Nanobody substitutions at the surface of a DUF559 protein

The target is a DUF559 domain-containing protein from Gryllotalpicola, and the sequence here may be just one domain of it. The site spans two helices, an exposed strand and neighbouring loops.

Target sequence: MPEPARNRRIYGPDGRLVAIGDLVYEKLKIVIEYEGERWHKDPWSVIDVDRYNKLVLLGWSIIRVRKHHTAADVERMVGEALALRGWRG

Starting nanobody: QVQLVETGGGLVQAGGSLRLSCATSGFTFSIYLSGWYRQAPGKERELVASIYKDGSTKYADSVKGRFTISRDNAKNTISLEMNSLKPDDTAVYYCNIFYEYYIPAANWGQGTQVTVSS

A model of the two together, with the target as the first chain:
Amino acid sequence: MPEPARNRRIYGPDGRLVAIGDLVYEKLKIVIEYEGERWHKDPWSVIDVDRYNKLVLLGWSIIRVRKHHTAADVERMVGEALALRGWRG
Amino acid sequence: QVQLVETGGGLVQAGGSLRLSCATSGFTFSIYLSGWYRQAPGKERELVASIYKDGSTKYADSVKGRFTISRDNAKNTISLEMNSLKPDDTAVYYCNIFYEYYIPAANWGQGTQVTVSS
């Protein structure tokens, strides 16, 4: 798999910060967010939903990695996202 | 692997009504939120309505009181009832689904056309 950028800021067209991606594939517009102690614990907060809508409208796919996901789970989820971008162009 | 099929668009006179439907075949992922979006010619895509897992809804100011989003879990469909349609509602309408672990970039290639004549 290609090497992602780490801790990359994603901005909207107005120049405001939309998200800070833990791992980012900028050209493919894939952002990976890891569940951490600072993130909201139950699946989604109002803040998360607003951020995800903004990202989707900018063309980003988001992968949310939870604590129970293994490295193999993450590789599979990222691989599926990459395949969708390559097979549906 | 999720497939989304939008139907129900058409030509209608101002003041008329349409009901859009979005069928999903995704059954291996937990759905968190579903939404309807639209894109008018020469404009950016915009969120029109959302329905959350708990049944709560949100609407763009431009459609409040006229549009109603609903979900039928037995049929795996999401609907947008559009009343009091205006020419400004003319757009291609798309649905999208946010899953708990994966939120795909919406496929903006198809959708259903709504045309409101005055």

All structures and outcomes here are computed predictions that no experiment has tested. Numbering runs sequentially along each chain and follows no antibody scheme.

The binder starts with its third binding loop, CDR3, lying along the target's strand, where binder residues 101 and 103 pair backbone to backbone with target Arg64 and Ile62. The other loops and the framework touch target Trp44, Val49, Asn53 and Leu57. Each variant is compared with the baseline, the best design up to that point.

1. Q: What does leucine in place of Tyr102, in the binder's CDR3, do?

A: Predicted affinity increases greatly. The tyrosine lies against target Ile63 and Leu84, whereas leucine meets Glu80 and Ala81 on the helix. Binder Ile103 also gains contact with target Arg64, and binder Asn107 hydrogen bonds to the backbone of target Leu84, although binder Ala105 loses its bond to the strand. A smaller, nonaromatic side chain probably seats better between strand and helix. This becomes the baseline.

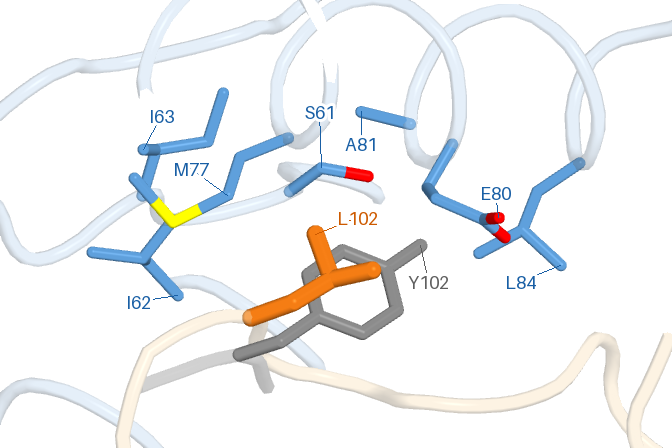
Leucine in place of Tyr102, with the old side chain gray, the new one orange, and target residues including Ile63, Glu80, Ala81 and Leu84 blue. Each close-up shows one of several predicted models, with close polar atoms joined by dashes; a bond that most other predictions lack is treated as absent in the text.

2. Q: What about proline in place of Tyr32 in CDR1, with tryptophan in place of Phe98 in CDR3?

A: The pair is predicted to improve binding. Proline keeps the tyrosine's contact with target Trp44 but gives up a hydrogen bond to its backbone. The broader tryptophan retains target Trp44 and Asn53, adds Val49 and Tyr52, and leaves Val56. Binder Tyr101 gains a hydrogen bond to target Glu80. Either loop stiffening or wider coverage could help, and both substitutions carry forward.

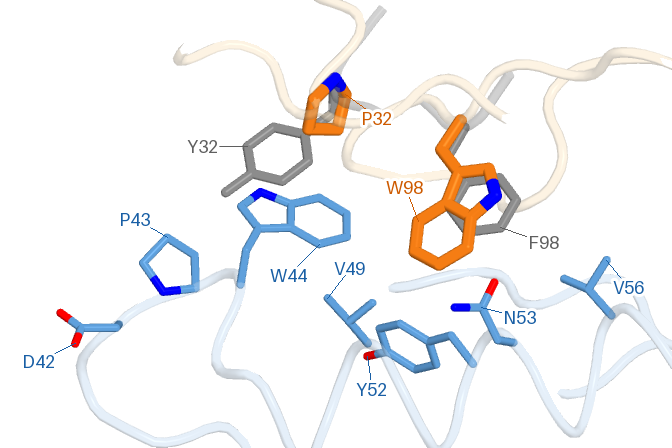
Proline in place of Tyr32 and tryptophan in place of Phe98, with target Trp44, Val49, Tyr52 and Asn53.

3. Q: How does CDR3 take leucine in place of Tyr99 and phenylalanine in place of Leu102?

A: This variant is predicted to bind far worse. Position 99 only grazes the target with either residue. Phenylalanine trades target Glu80 for Ile63, Ala81 and Leu84, while binder Glu100 loses target Trp44. The ring may crowd the loop despite its wider reach, though either substitution could be responsible.

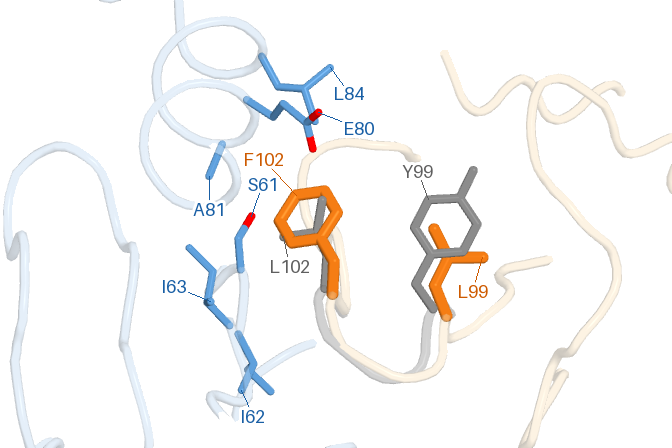
Leucine in place of Tyr99 and phenylalanine in place of Leu102, with target Ile63, Glu80, Ala81 and Leu84.

4. Q: What follows from tyrosine in place of Leu102 and phenylalanine in place of Ile103?

A: Predicted affinity decreases sharply. Tyrosine moves the contact from target Glu80 to Ile63. Phenylalanine keeps the backbone pairing with target Ile62 but exchanges Trp44 for Val56, and binder Glu100 loses both Trp44 and its hydrogen bond to Arg64. Tyr102 is already unfavorable in variant 1, so the phenylalanine's share is uncertain.

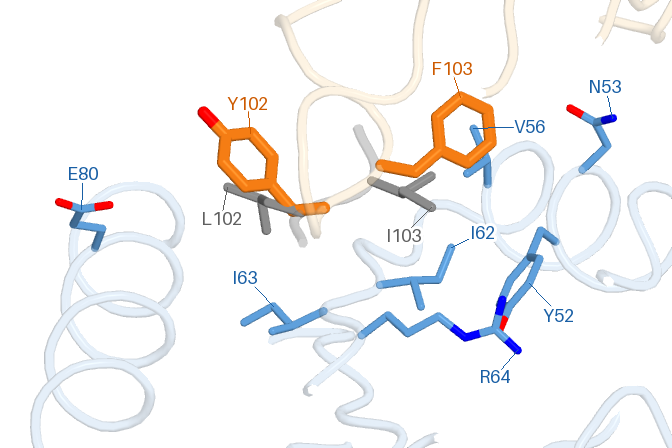
Tyrosine in place of Leu102 and phenylalanine in place of Ile103, with target Tyr52, Val56, Ile62 and Ile63.

5. Q: And threonine in place of Leu33 in CDR1, with isoleucine in place of Tyr101?

A: Together they are predicted to impair binding severely. In the baseline, Leu33 touches target Val49, while Tyr101 rests on target Met77 and hydrogen bonds to Glu80. Threonine offers less nonpolar surface, and isoleucine has neither ring nor hydroxyl. The variant cannot be placed reliably on the target, so its contacts are unknown.

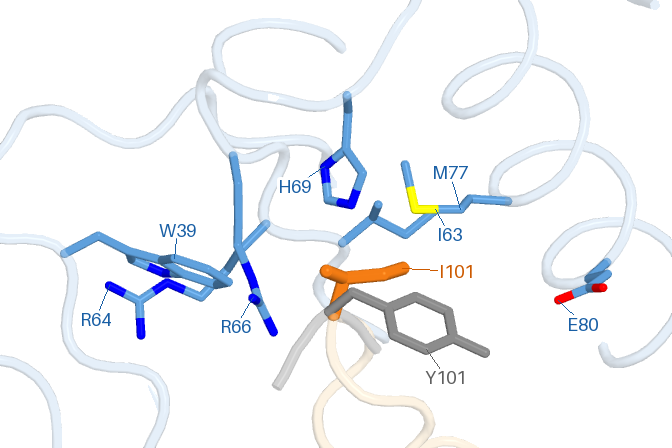
Isoleucine in place of Tyr101, with target Arg64, Met77 and Glu80.

6. Q: How do lysine in place of Tyr101 and valine in place of Ile103 fare?

A: The nanobody is predicted to bind much worse. Lysine could in principle pair with target Glu80, but it lacks the ring that covers Met77. Valine shortens a side chain that reaches target Trp44, Tyr52 and Ile62. No dependable binding arrangement emerges to show which loss matters, and the baseline stands.

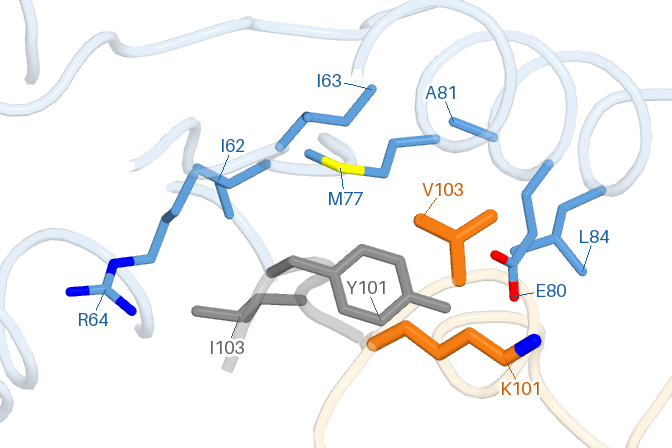
Lysine in place of Tyr101 and valine in place of Ile103, laid onto the baseline's pose beside target Ile62, Arg64, Met77 and Glu80.

7. Q: What happens with glutamine in place of Glu100 in CDR3?

A: There is a large decrease in predicted affinity. Glutamate lies against target Trp44 and makes a backbone hydrogen bond with Arg64. Glutamine holds no consistent contact, the nanobody shifts, and binder Tyr101 no longer rests on target Glu80. Since the two side chains have similar shapes, the negative charge near target Arg64 and Arg66 probably matters.

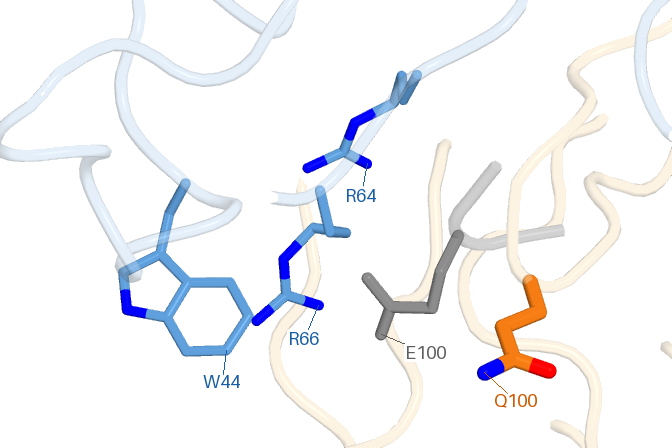
Glutamine in place of Glu100, with target Trp44, Arg64 and Arg66.

8. Q: What of methionine in place of Glu100?

A: This is predicted to impair binding heavily. Methionine merely brushes target Arg64 and Arg66, keeping neither the Trp44 contact nor the hydrogen bond. A polar and a nonpolar neutral residue both fall short, which supports a role for charge. Glutamate stays.

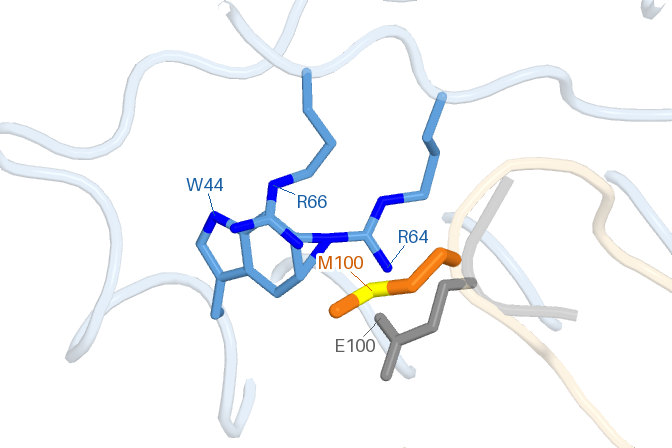
Methionine in place of Glu100, with target Trp44, Arg64 and Arg66.

9. Q: What is the effect of tryptophan in place of Tyr99?

A: The variant is predicted to bind worse. Tyrosine skims target Trp44 and Glu80, and tryptophan skims only Trp44. Binder Leu102 also loses target Glu80. Such faint contacts explain little, so the effect may come through the loop's shape. Tyr99 is kept.

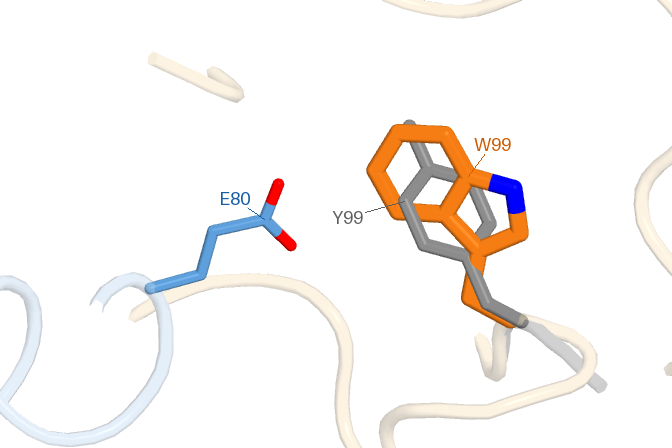
Tryptophan in place of Tyr99, with target Glu80.

10. Q: What does serine in place of Asn107, near the end of CDR3, bring?

A: Predicted affinity increases. Serine preserves the hydrogen bond to the backbone of target Leu84 but no longer presses against that residue. Meanwhile binder Leu102 gains contact with target Ala81 and Leu84. The shorter polar side chain may let the loop settle against the helix. This is the new baseline.

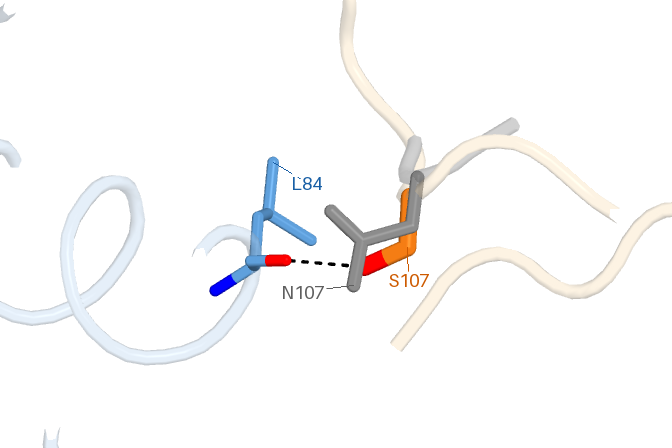
Serine in place of Asn107, with target Leu84.

11. Q: How does the loop respond to methionine in place of Ile103 and valine in place of Ala106?

A: The combination is predicted to bind far worse. Methionine retains target Tyr52 and Ile62 but loses Trp44, and position 106 hardly meets target Leu84 before or after. Binder Lys58 gains a salt bridge to target Asp50, but binder Glu100 loses its bond to Arg64. The loss of isoleucine's branched shape is a plausible cause, though it is not isolated here.

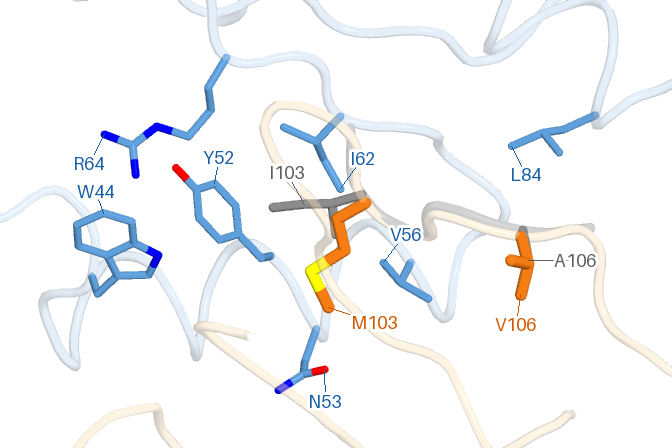
Methionine in place of Ile103 and valine in place of Ala106, with target Trp44, Tyr52, Ile62 and Leu84.

12. Q: What comes of methionine in place of Pro32 and tryptophan in place of Ile103?

A: A steep decrease in affinity is predicted. Methionine touches target Trp44 as proline does. Tryptophan keeps Ile62 but loses target Trp44 and Tyr52, and neighbouring binder Trp98 comes away from target Val49 and Asn53. The large ring may not fit, although losing proline could also contribute.

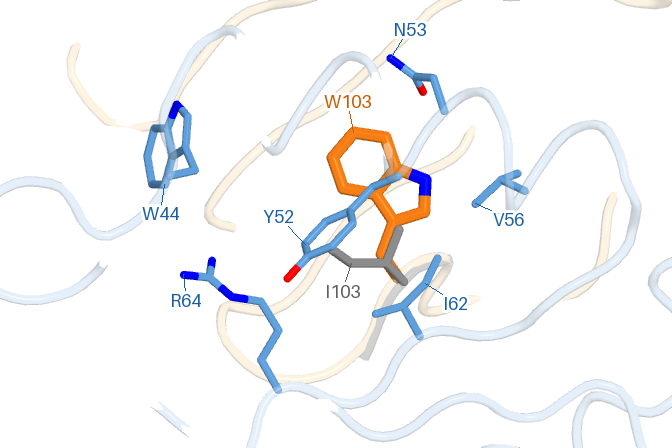
Tryptophan in place of Ile103, with target Trp44, Tyr52 and Ile62.

13. Q: What if tyrosine returns in place of both Pro32 and Leu102?

A: This is predicted to impair binding greatly. Tyr32 has no lasting contact, where proline touches target Trp44. Tyr102 adds target Ser61 and Ile63 to leucine's Ala81 and Leu84, but binder Tyr101 loses Glu80. As in variant 3, a ring at 102 touches more of the target in a design that fares worse.

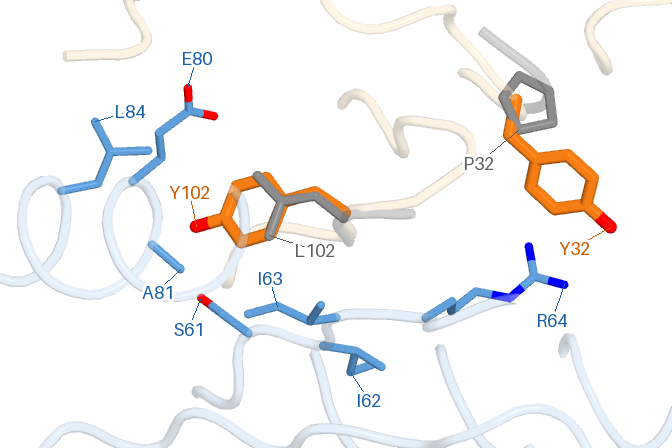
Tyrosine in place of Pro32 and Leu102, with target Ser61, Ile63, Ala81 and Leu84.

14. Q: And phenylalanine in place of Trp98?

A: Predicted affinity is essentially unchanged. Phenylalanine keeps target Trp44 and Asn53 and swaps Val49 and Tyr52 for Val56, while binder Glu100 gains a salt bridge to target Arg64. Either ring seems to serve, hinting that proline supplies the gain in variant 2, though the background now differs. Tryptophan remains in the baseline.

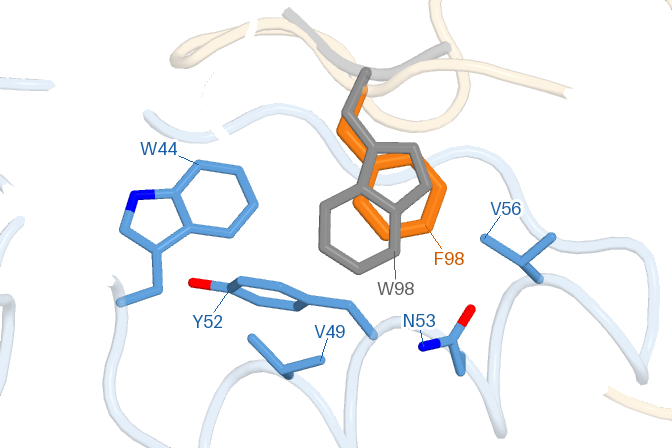
Phenylalanine in place of Trp98, with target Trp44, Val49, Tyr52, Asn53 and Val56.

15. Q: What does threonine in place of Ile103 do?

A: It is predicted to bind much worse. Threonine still pairs with and touches target Ile62, but loses Trp44 and Tyr52. Binder Glu100 and Leu102 also lose target Trp44 and Leu84, respectively. Both residues branch close to the backbone, so branching alone is insufficient, and isoleucine's length and nonpolar character probably count too.

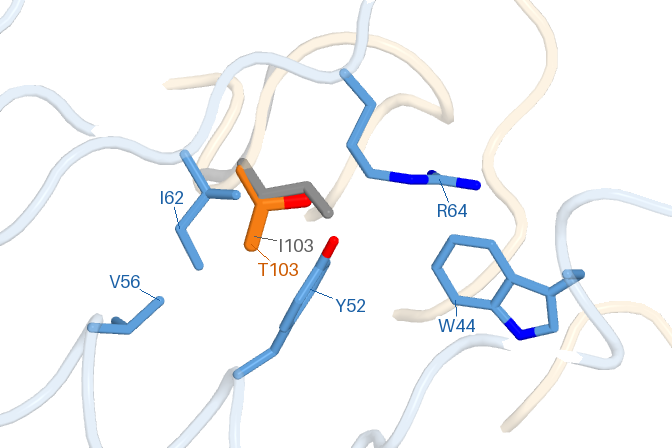
Threonine in place of Ile103, with target Trp44, Tyr52 and Ile62.

16. Q: How does alanine in place of Leu102 fare?

A: Predicted affinity decreases substantially. Alanine gives up target Ala81 and Leu84 and only grazes Ile62 and Ile63. Binder Ser107 loses its hydrogen bond, and binder Tyr101 stops resting on target Glu80. Taken with the aromatic variants, this suggests a space that a methyl group underfills and a ring fits awkwardly.

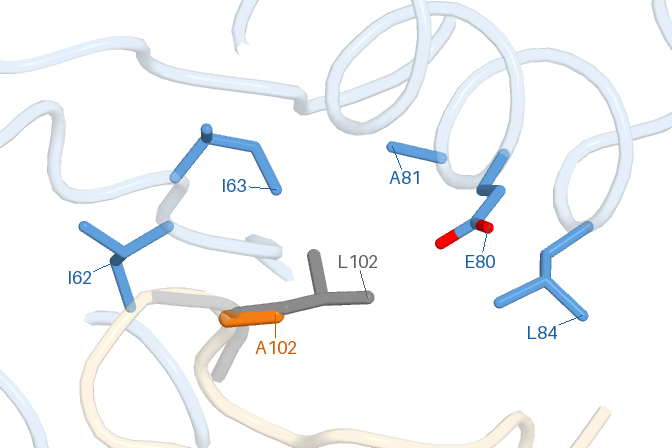
Alanine in place of Leu102, with target Ile62, Ile63, Ala81 and Leu84.

The best design overall is variant 10, which carries Pro32, Trp98, Leu102 and Ser107. It is predicted to bind far better than the starting nanobody, and its interface is modelled with confidence.

Final nanobody: QVQLVETGGGLVQAGGSLRLSCATSGFTFSIPLSGWYRQAPGKERELVASIYKDGSTKYADSVKGRFTISRDNAKNTISLEMNSLKPDDTAVYYCNIWYEYLIPAASWGQGTQVTVSS

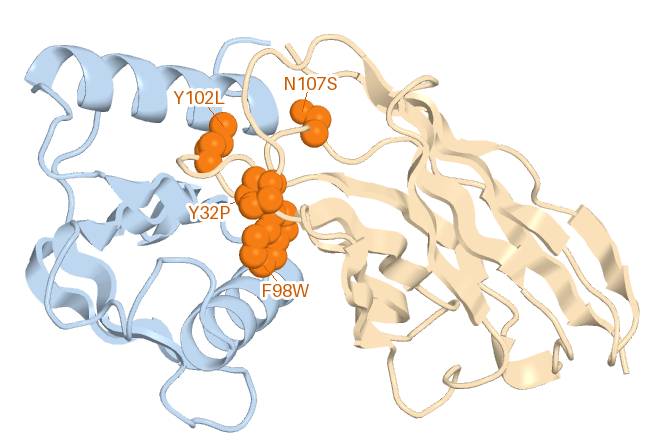
The whole final complex, with the target pale blue, the binder pale orange and the side chains that differ from the start as orange spheres.

The predictions favor a CDR3 that pairs with the target's strand at Ile62 and Arg64 and fits closely on either side. At binder position 102 they favor leucine against target Ala81 and Leu84, and at 103 isoleucine against target Trp44, Tyr52 and Ile62. Position 100 prefers negatively charged glutamate near the target's arginines. Tyrosine at 101 covers target Met77 and bonds to Glu80, though it is only ever replaced alongside another residue.

Around this core, the predictions favor either tryptophan or phenylalanine at 98, a small serine at 107 bonding to the backbone of target Leu84, and, more tentatively, proline at 32 against target Trp44. Binder Tyr37, Arg45, Tyr52 and Trp108 add contacts along the target helix bearing Val49, Val56 and Leu57, but are never varied. The choices to avoid are rings or alanine at 102, neutral replacements at 100, tryptophan at 99, and departures from isoleucine at 103, where threonine gives the clearest evidence.